# Reshaping a minibinder for a DUF3106 protein

The target is a DUF3106 domain-containing protein from Stenotrophomonas.

Target sequence: MGALGLNIPACAWEQLSEAQRESLLAPLRDRWNSADAGQRQRMLSHGQRWQTMSPEERDKARRGLRRFEHMSPEQREQARALFGQMRELPPAQRDALRERWSQMTPEQRKDWVRDNPPPAKPR

Starting binder: SSPSLSSLSLSALLSLIEFLGFAPFMYDQFGVPDEEIEAAAANDDGFRELIIMIADILDDLFDDDFDDDDDAAARRRRRKKKKKKKK

This is the structural model for those sequences.
């Protein structure tokens, strides 16, 4: 967040000094320097792919992150369980699951998550 | 150093920084390591679809009022829900 708060509004990138550019890039440099070579290659690849997404899609991803930070631990687990199932399903079955989920009571959602637990986090 | 980073446009650098905030979230909270993101990206839309699948779940399937002043779409959804509840 801090690096994204660029407040040099009238300057093109090329008009900034090297020191100014370094300061704005410090969070990226820090992550890069703590990453191994494989992580660095993935960073570049994924960053390029992220840039190809539309502004609306990136905005939706940002909202999702913020919303998740305000969800309860139970809701977070439910979201993880839904993701685990949906990434295994073809589109029509994803739509059916969305419709079912929207109609479930809180108790039914809890039962569903018990039957469809989220996958274990990788270590 | 990373001389190649200095050759990127500001928009590209900001996008890279933004994704780097999102990737740990996908790994830590949804169990999606970078290798799975790369595997999903093997087709034209896999990377995008993976991210948007998570975002759709979070935005659409949890109907709590979320106070996000930067989110005009959430404000429109809240207005839409209020209209339906008036029925």
């Amino acid at each position: 967040m801090g690096a994204l708060g660029l407040n040099i509004p009238a300057c093109a990138w090329e008009q900034l000094s090297e020191a100014q550019r370094e300061s704005l890039l410090a969070p990226l440099r820090d992550r890069w320097n703590s990453a191994d070579a494989g992580q660095r290659q993935r960073m570049l690849s994924h960053g390029q792919r992220w840039q190809t997404m539309s502004p609306e899609e990136r905005d939706k991803a940002r909202r999702g992150l913020r919303r998740f930070e305000h969800m309860s631990p139970e809701q977070r687990e439910q979201a993880r369980a839904l993701f685990g199932q949906m990434r295994e399903l073809p589109p029509a079955q994803r739509d059916a699951l969305r419709e079912r989920w929207s109609q479930m009571t809180p108790e039914q959602r809890k039962d569903w998550v018990r039957d469809n637990p989220p996958p274990a986090k990788p270590r | 150093s990373s001389p190649s980073l200095s050759s990127l446009s500001l928009s590209a650098l900001l996008s890279l920084i933004e994704f780097l905030g999102f990737a740990p979230f996908m790994y830590d909270q949804f169990g999606v390591p970078d290798e799975e993101i790369e595997a999903a990206a093997a087709n034209d839309d896999g990377f995008r679809e993976l991210i948007i699948m998570i975002a759709d779940i979070l935005d659409d399937l949890f109907d709590d009022d979320f106070d996000d002043d930067d989110d005009a779409a959430a404000r429109r959804r809240r207005r839409k829900k209020k209209k339906k509840k008036k029925k």

All structures and effects on binding described here come from computer prediction, not from laboratory measurement.

## The end of helix 1 and the side of helix 3

Binder Gln29 rests on target Phe68 and hydrogen-bonds to Arg80, while binder Val32 touches target Phe83. Would Gln29→Thr with Val32→Met leave binding unaffected?

No, binding is predicted to drop, so the starting design remains the incumbent, the best so far. Met32 additionally reaches target Arg87, but Thr29 loses the hydrogen bond, perhaps because it is too short. Either mutation could be responsible.

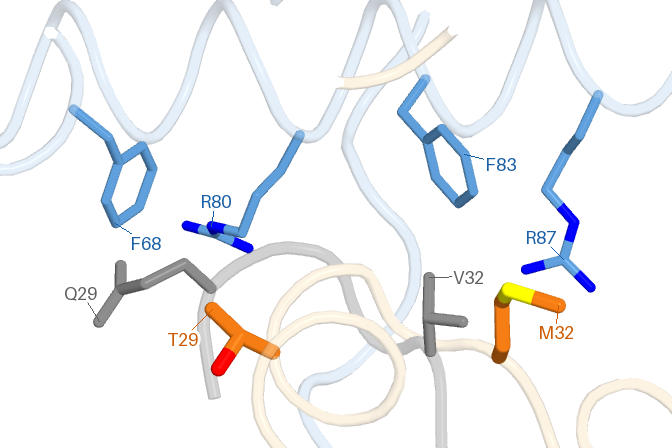
Gln29→Thr and Val32→Met by target Phe68, Arg80, Phe83 and Arg87, with old side chains gray, new ones orange and target residues blue. These views use one predicted model apiece and draw its polar contacts as dashes; only those that persist from model to model count as bonds in the text.

Binder Asp28 grazes target Lys121, and binder Phe30 lies against target Phe68, Ala79, Arg80 and Phe83. Is a mutant with Asp28→Ile and Phe30→Tyr worse than the incumbent?

Yes, its predicted binding is worse. Ile28 stays marginal, and Tyr30 loses Phe68. The added hydroxyl may suit this largely nonpolar site poorly, though the pair cannot be separated.

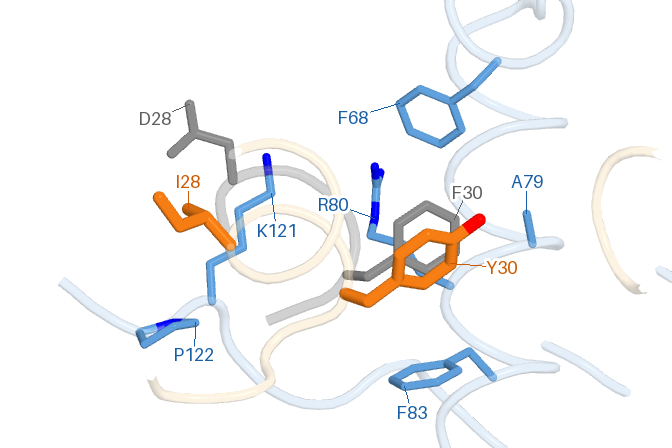
Phe30→Tyr and Asp28→Ile with target Phe68, Ala79, Arg80, Phe83 and Lys121.

Binder Ile52 leans on target Met53 and Glu57. Is Ile52→Asp worth making?

Probably not; binding is predicted to fall. Asp52 gives up both contacts and only brushes target Lys60. A short carboxylate is a poor substitute for a greasy side chain, and Glu57 may repel it.

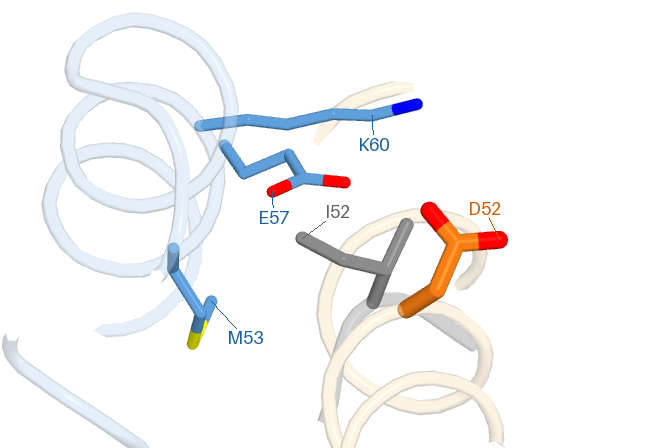
Ile52→Asp beside target Met53, Glu57 and Lys60.

## The middle of helix 1

Binder Pro24 has no lasting contact with the target. Is Pro24→Thr an improvement or a regression?

An improvement, by prediction, and this mutant becomes the incumbent. Thr24 hydrogen-bonds to target Arg31, and binder Leu16 now meets target Met43. Removing proline also restores a backbone NH, which may steady the helix.

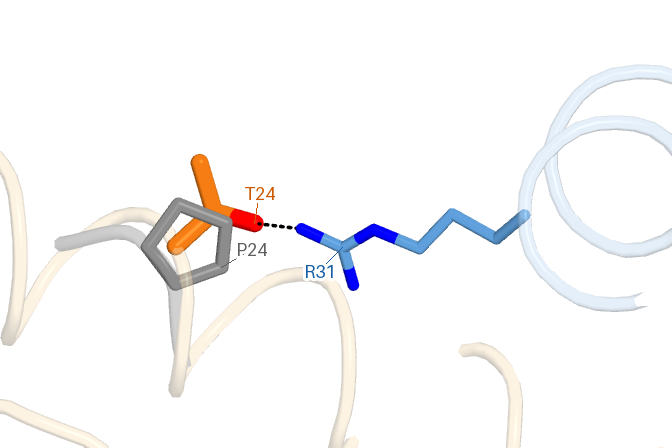
Pro24→Thr next to target Arg31.

Binder Gly21 makes no steady contact, while binder Phe22 sits against target Trp50, Ala61 and Leu65. Would Gly21→Arg with Phe22→Trp leave binding unchanged?

No, binding is predicted to rise, and both mutations join Thr24 in the incumbent. Arg21 lies along target Leu6 and Leu65 and hydrogen-bonds to the backbone of Gly2. Trp22 keeps the old partners with a larger ring. Better filling could explain the gain, though neither mutation can claim it alone. Thr24's bond to Arg31 disappears, so that bond seems dispensable.

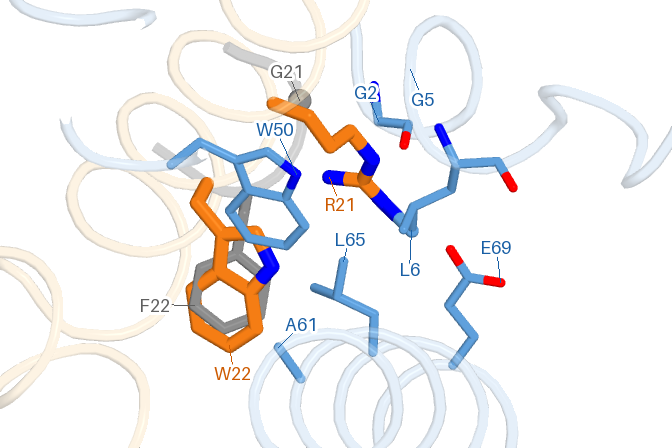
Phe22→Trp and Gly21→Arg among target Gly2, Leu6, Trp50, Ala61 and Leu65.

## Helix 3 and the approach to it

Binder Met53 touches target Phe83, Met86 and Arg87, and binder Asp63 skims target Arg67. Does Met53→Glu with Asp63→Ser make a worse binder?

No, predicted binding is comparable, and the incumbent stays. Glu53 keeps only Phe83, and Ser63 remains peripheral. Methionine's extra contacts apparently add little.

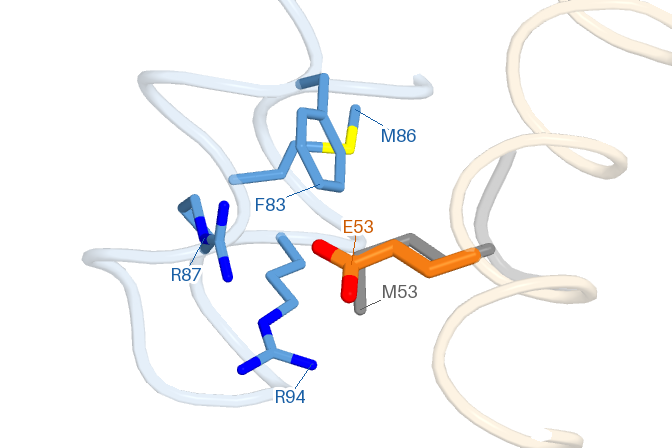
Met53→Glu near target Phe83, Met86, Arg87 and Arg94.

In the loop before helix 3, binder Asp44 forms a salt bridge with target Arg49. Is Asp44→Pro worthwhile?

Not for binding; no change is expected, and it is not kept. Pro44 rests against Arg49 instead, which may offset the lost charge pair.

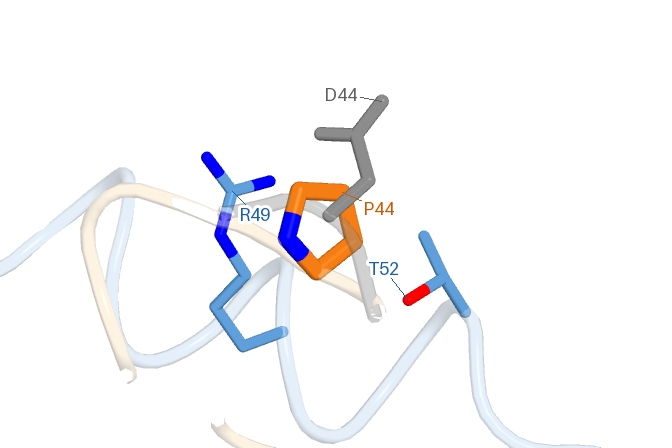
Asp44→Pro beside target Arg49 and Thr52.

Binder Ala55 touches target Lys60, and binder Leu58 nestles against target Gly64, Phe68 and Met71. Is Ala55→Met with Leu58→His a step forward or back?

A large step back in predicted binding. Met55 still meets Lys60, but His58 loses Gly64 and Phe68, touching Arg67 and Met71 as the binder shifts. A polar ring may fit leucine's niche badly, and methionine's bulk could contribute.

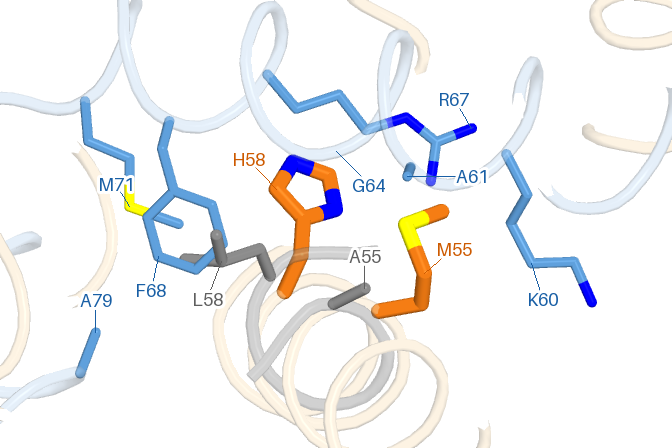
Leu58→His and Ala55→Met with target Lys60, Gly64, Arg67, Phe68 and Met71.

Binder Ala41, in helix 2, touches target His46 and hydrogen-bonds through its backbone to Arg49. Would binding be indifferent to Ala41→Gln?

No, it is predicted to weaken. Gln41 keeps both interactions and adds a hydrogen bond to His46, but binder Asp44 loses its salt bridge. Since Pro44 managed without that bridge, the contacts do not readily explain the decline.

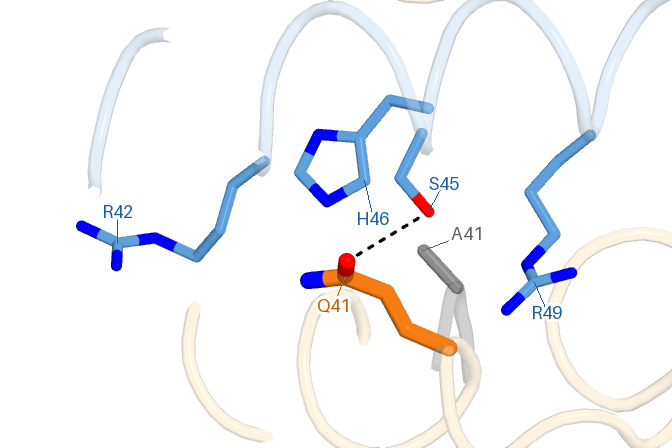
Ala41→Gln near target Arg42, Ser45, His46 and Arg49.

## Charged edges and nearby loops

Binder Gln29 touches target Phe68 and holds Arg80 through both backbone and side-chain hydrogen bonds. Is the Gln29→Glu mutant worse than the incumbent?

No, the two are predicted to be comparable, so glutamine stays. Glu29 preserves the packing and backbone bond and forms a salt bridge with Arg80. Reach and hydrogen bonding may matter more here than charge.

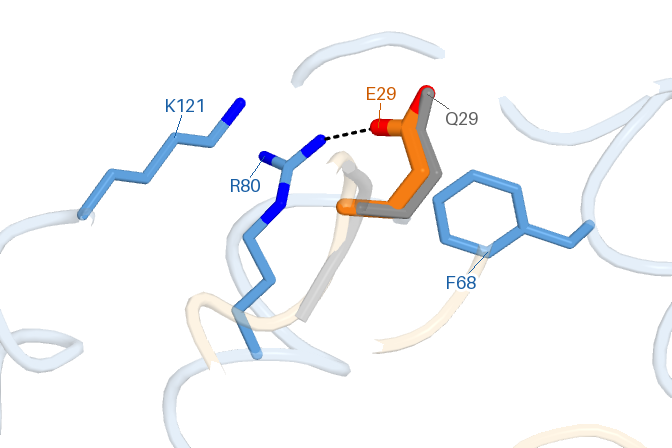
Gln29→Glu with target Phe68, Arg80 and Lys121.

Binder Arg48 touches target Met53 and pairs with Glu57. Binder Phe62 is surrounded by target Met71, Gln75, Gln78, Ala79, Leu82 and Trp101. Is Arg48→Asp with Phe62→Trp worth trying?

Probably not; weaker binding is predicted. Asp48 loses Glu57, Trp62 leaves the pocket for target Arg67 and His70, and the binder moves. Tryptophan may be too large, while the charge reversal offers a second explanation.

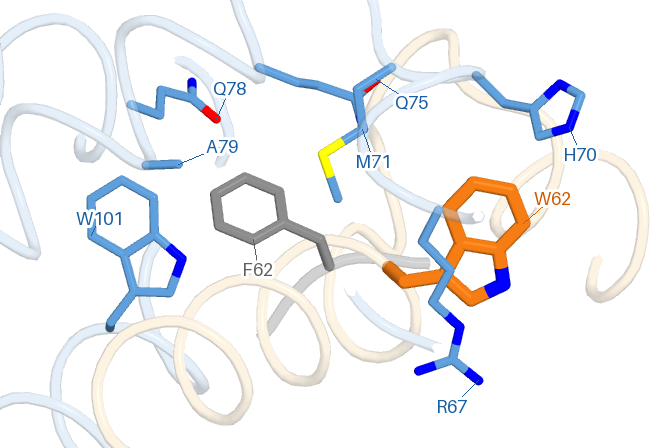
Phe62→Trp among target Arg67, His70, Met71, Gln75, Gln78, Ala79 and Trp101.

Binder Leu20 contacts target Leu28, and binder Glu36 forms a salt bridge with target Arg87. Does Leu20→Tyr with Glu36→Pro improve on the incumbent or fall behind?

It falls behind in predicted binding. Tyr20 keeps Leu28 and adds target Arg31, but Pro36 has no stable partner. The missing salt bridge, proline's effect on helix 2 or the larger ring could be responsible.

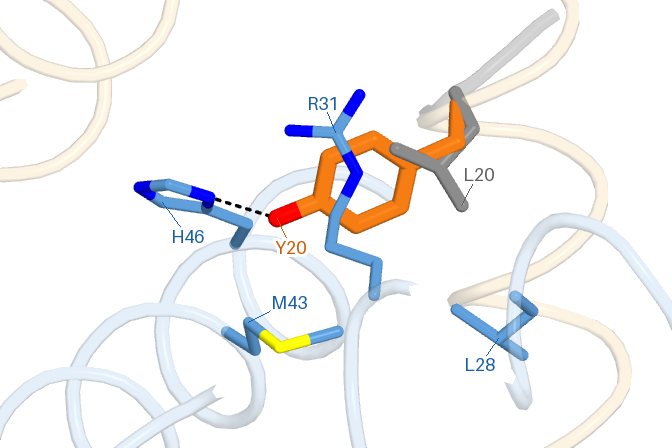
Leu20→Tyr by target Leu28, Arg31, Met43 and His46.

Binder Pro33 rests on target Pro122, and binder Met53 on target Phe83, Met86 and Arg87. Would Pro33→Ile with Met53→Ile leave binding unaffected?

Yes, essentially, according to the prediction, and neither is adopted. Although the binder shifts, Ile33 retains Pro122, and Ile53 touches target Phe83 and Arg94. Position 53 again looks tolerant.

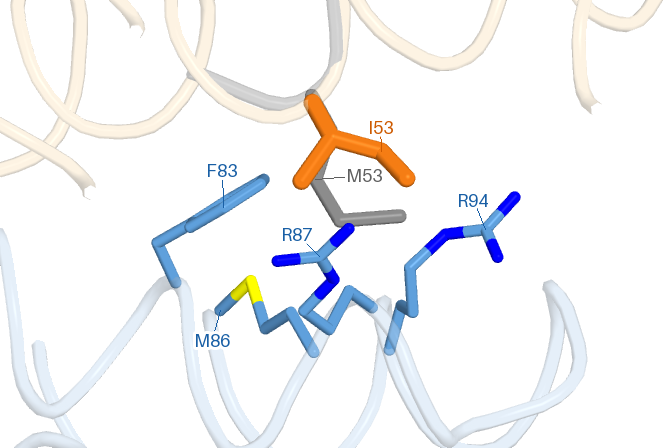
Met53→Ile against target Phe83, Met86, Arg87 and Arg94.

Besides Pro33's contact with target Pro122, the binder has a salt bridge from Asp56 to target Lys60. Is Pro33→Lys with Asp56→Gln worse?

No, predicted binding is similar, and the incumbent holds. Lys33 loses its contact, and Gln56 merely leans on Lys60. Neither original interaction seems essential.

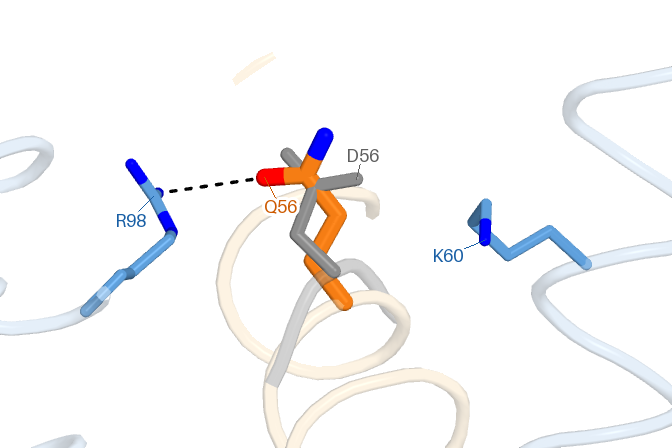
Asp56→Gln near target Lys60 and Arg98.

Binder Arg48 and Asp56 pair with target Glu57 and Lys60, respectively. Would Arg48→Glu with Asp56→His pay off?

Probably not; binding is expected to fall. Glu48 touches target Arg49 and Met53 and hydrogen-bonds to Thr52, but loses Glu57. His56 only grazes target Lys60 and Arg98. Both mutants with an acid at 48 do worse, suggesting a preference for positive charge, though each carries a second mutation.

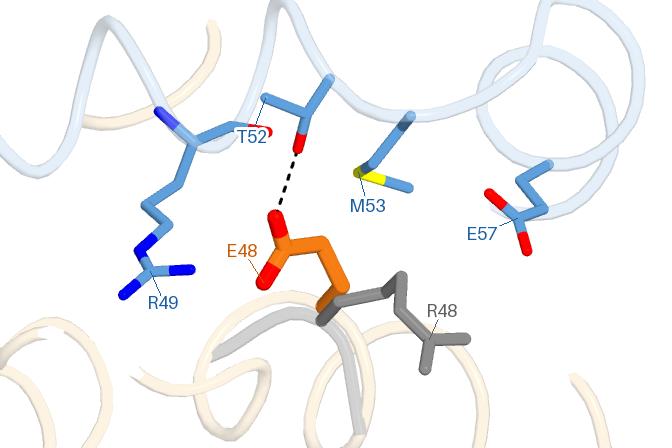
Arg48→Glu with target Arg49, Thr52, Met53 and Glu57.

Binder Tyr27 lies on target Pro122, and binder Glu36 pairs with target Arg87. Is Tyr27→Met with Glu36→Asp a gain or a loss?

Neither; it is predicted to perform on par and is set aside. Met27 loses Pro122, while Asp36 keeps the salt bridge. The target's tail appears to offer little grip.

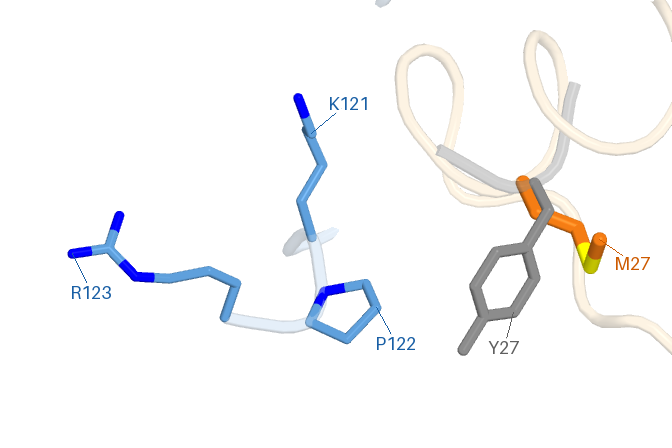
Tyr27→Met beside target Lys121, Pro122 and Arg123.

## Around target Phe68 and Phe83

Binder Gln29 engages target Phe68 and Arg80, and binder Ile54 presses on target Phe83. Would Gln29→Glu with Ile54→Met leave binding as it is?

No, a large drop is predicted. Glu29 again bridges to Arg80, and Met54 still touches Phe83. Because Gln29→Glu alone was neutral, Ile54→Met is the likely cause. The contacts do not show why, but isoleucine's branched shape may fit better.

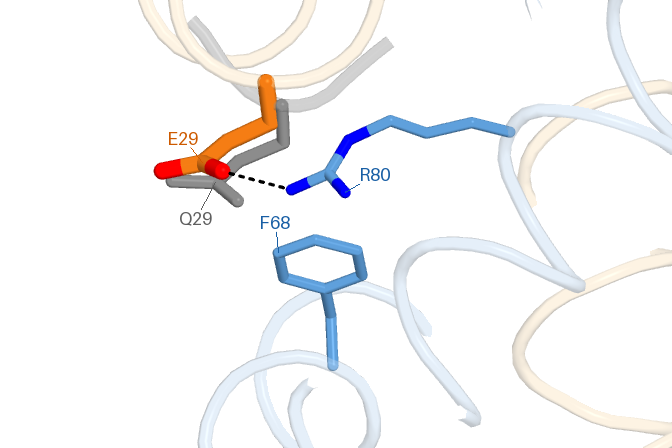
Gln29→Glu with target Phe68 and Arg80.

Binder Leu58 contacts target Gly64, Phe68 and Met71, while binder Phe66 covers target Arg66, Arg67 and His70. Is Leu58→Arg with Phe66→Ala worse than the incumbent?

Yes, far worse by prediction. Arg58 loses Phe68 and Met71 and brings its charge close to Arg67, Ala66 loses its contacts, and the binder shifts. Repulsion and lost packing probably both contribute.

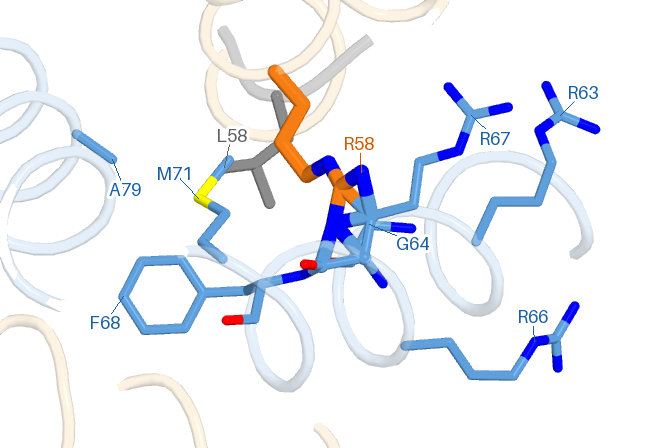
Leu58→Arg among target Gly64, Arg66, Arg67, Phe68 and Met71.

Binder Glu38 forms a salt bridge with target Arg42, and Leu58 occupies its niche by target Gly64, Phe68 and Met71. Is Glu38→Gln with Leu58→Ala worth making?

Probably not; binding is predicted to fall sharply. Gln38 touches target Arg42 and His46 without a charge pair, and Ala58 touches only Arg67. Every replacement of Leu58 loses Phe68 and fares much worse, which implicates this leucine, although it was never changed alone.

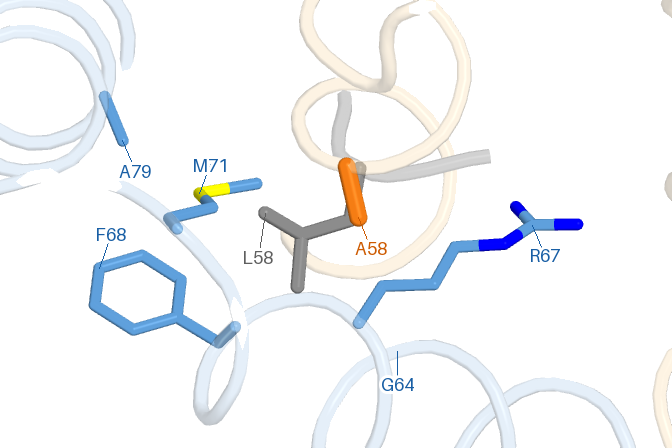
Leu58→Ala by target Gly64, Arg67, Phe68, Met71 and Ala79.

## What this target wants

The best design carries Pro24→Thr, Gly21→Arg and Phe22→Trp, and is predicted to bind far better than the starting one.

Final binder: SSPSLSSLSLSALLSLIEFLRWATFMYDQFGVPDEEIEAAAANDDGFRELIIMIADILDDLFDDDFDDDDDAAARRRRRKKKKKKKK

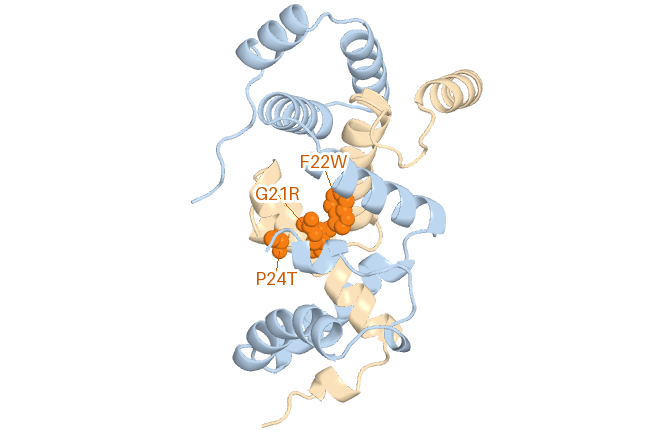
The final complex, with the target pale blue, the binder pale orange and side chains that differ from the start as orange spheres.

The predictions favor closely fitted nonpolar side chains around target Phe68, Met71 and Phe83. The evidence is strongest for binder Leu58 and Ile54, with more tentative support for Phe30 and Phe62. Binder Ile52 appears to suit the patch at target Met53 and Glu57, and Ala41 is preferred over glutamine.

On binder helix 1, they favor threonine over proline at 24, and Arg21 together with Trp22, spanning target Leu6, Trp50 and Leu65. At the edges, they lean toward arginine at binder position 48, an acid at 36, and glutamine or glutamate at 29. Binder positions 27, 33, 44, 53, 56 and 63 tolerate at least some change.

The modelled results argue against acids facing target Glu57, against polar or undersized residues at binder position 58, and against assuming that a larger side chain or an extra hydrogen bond will help.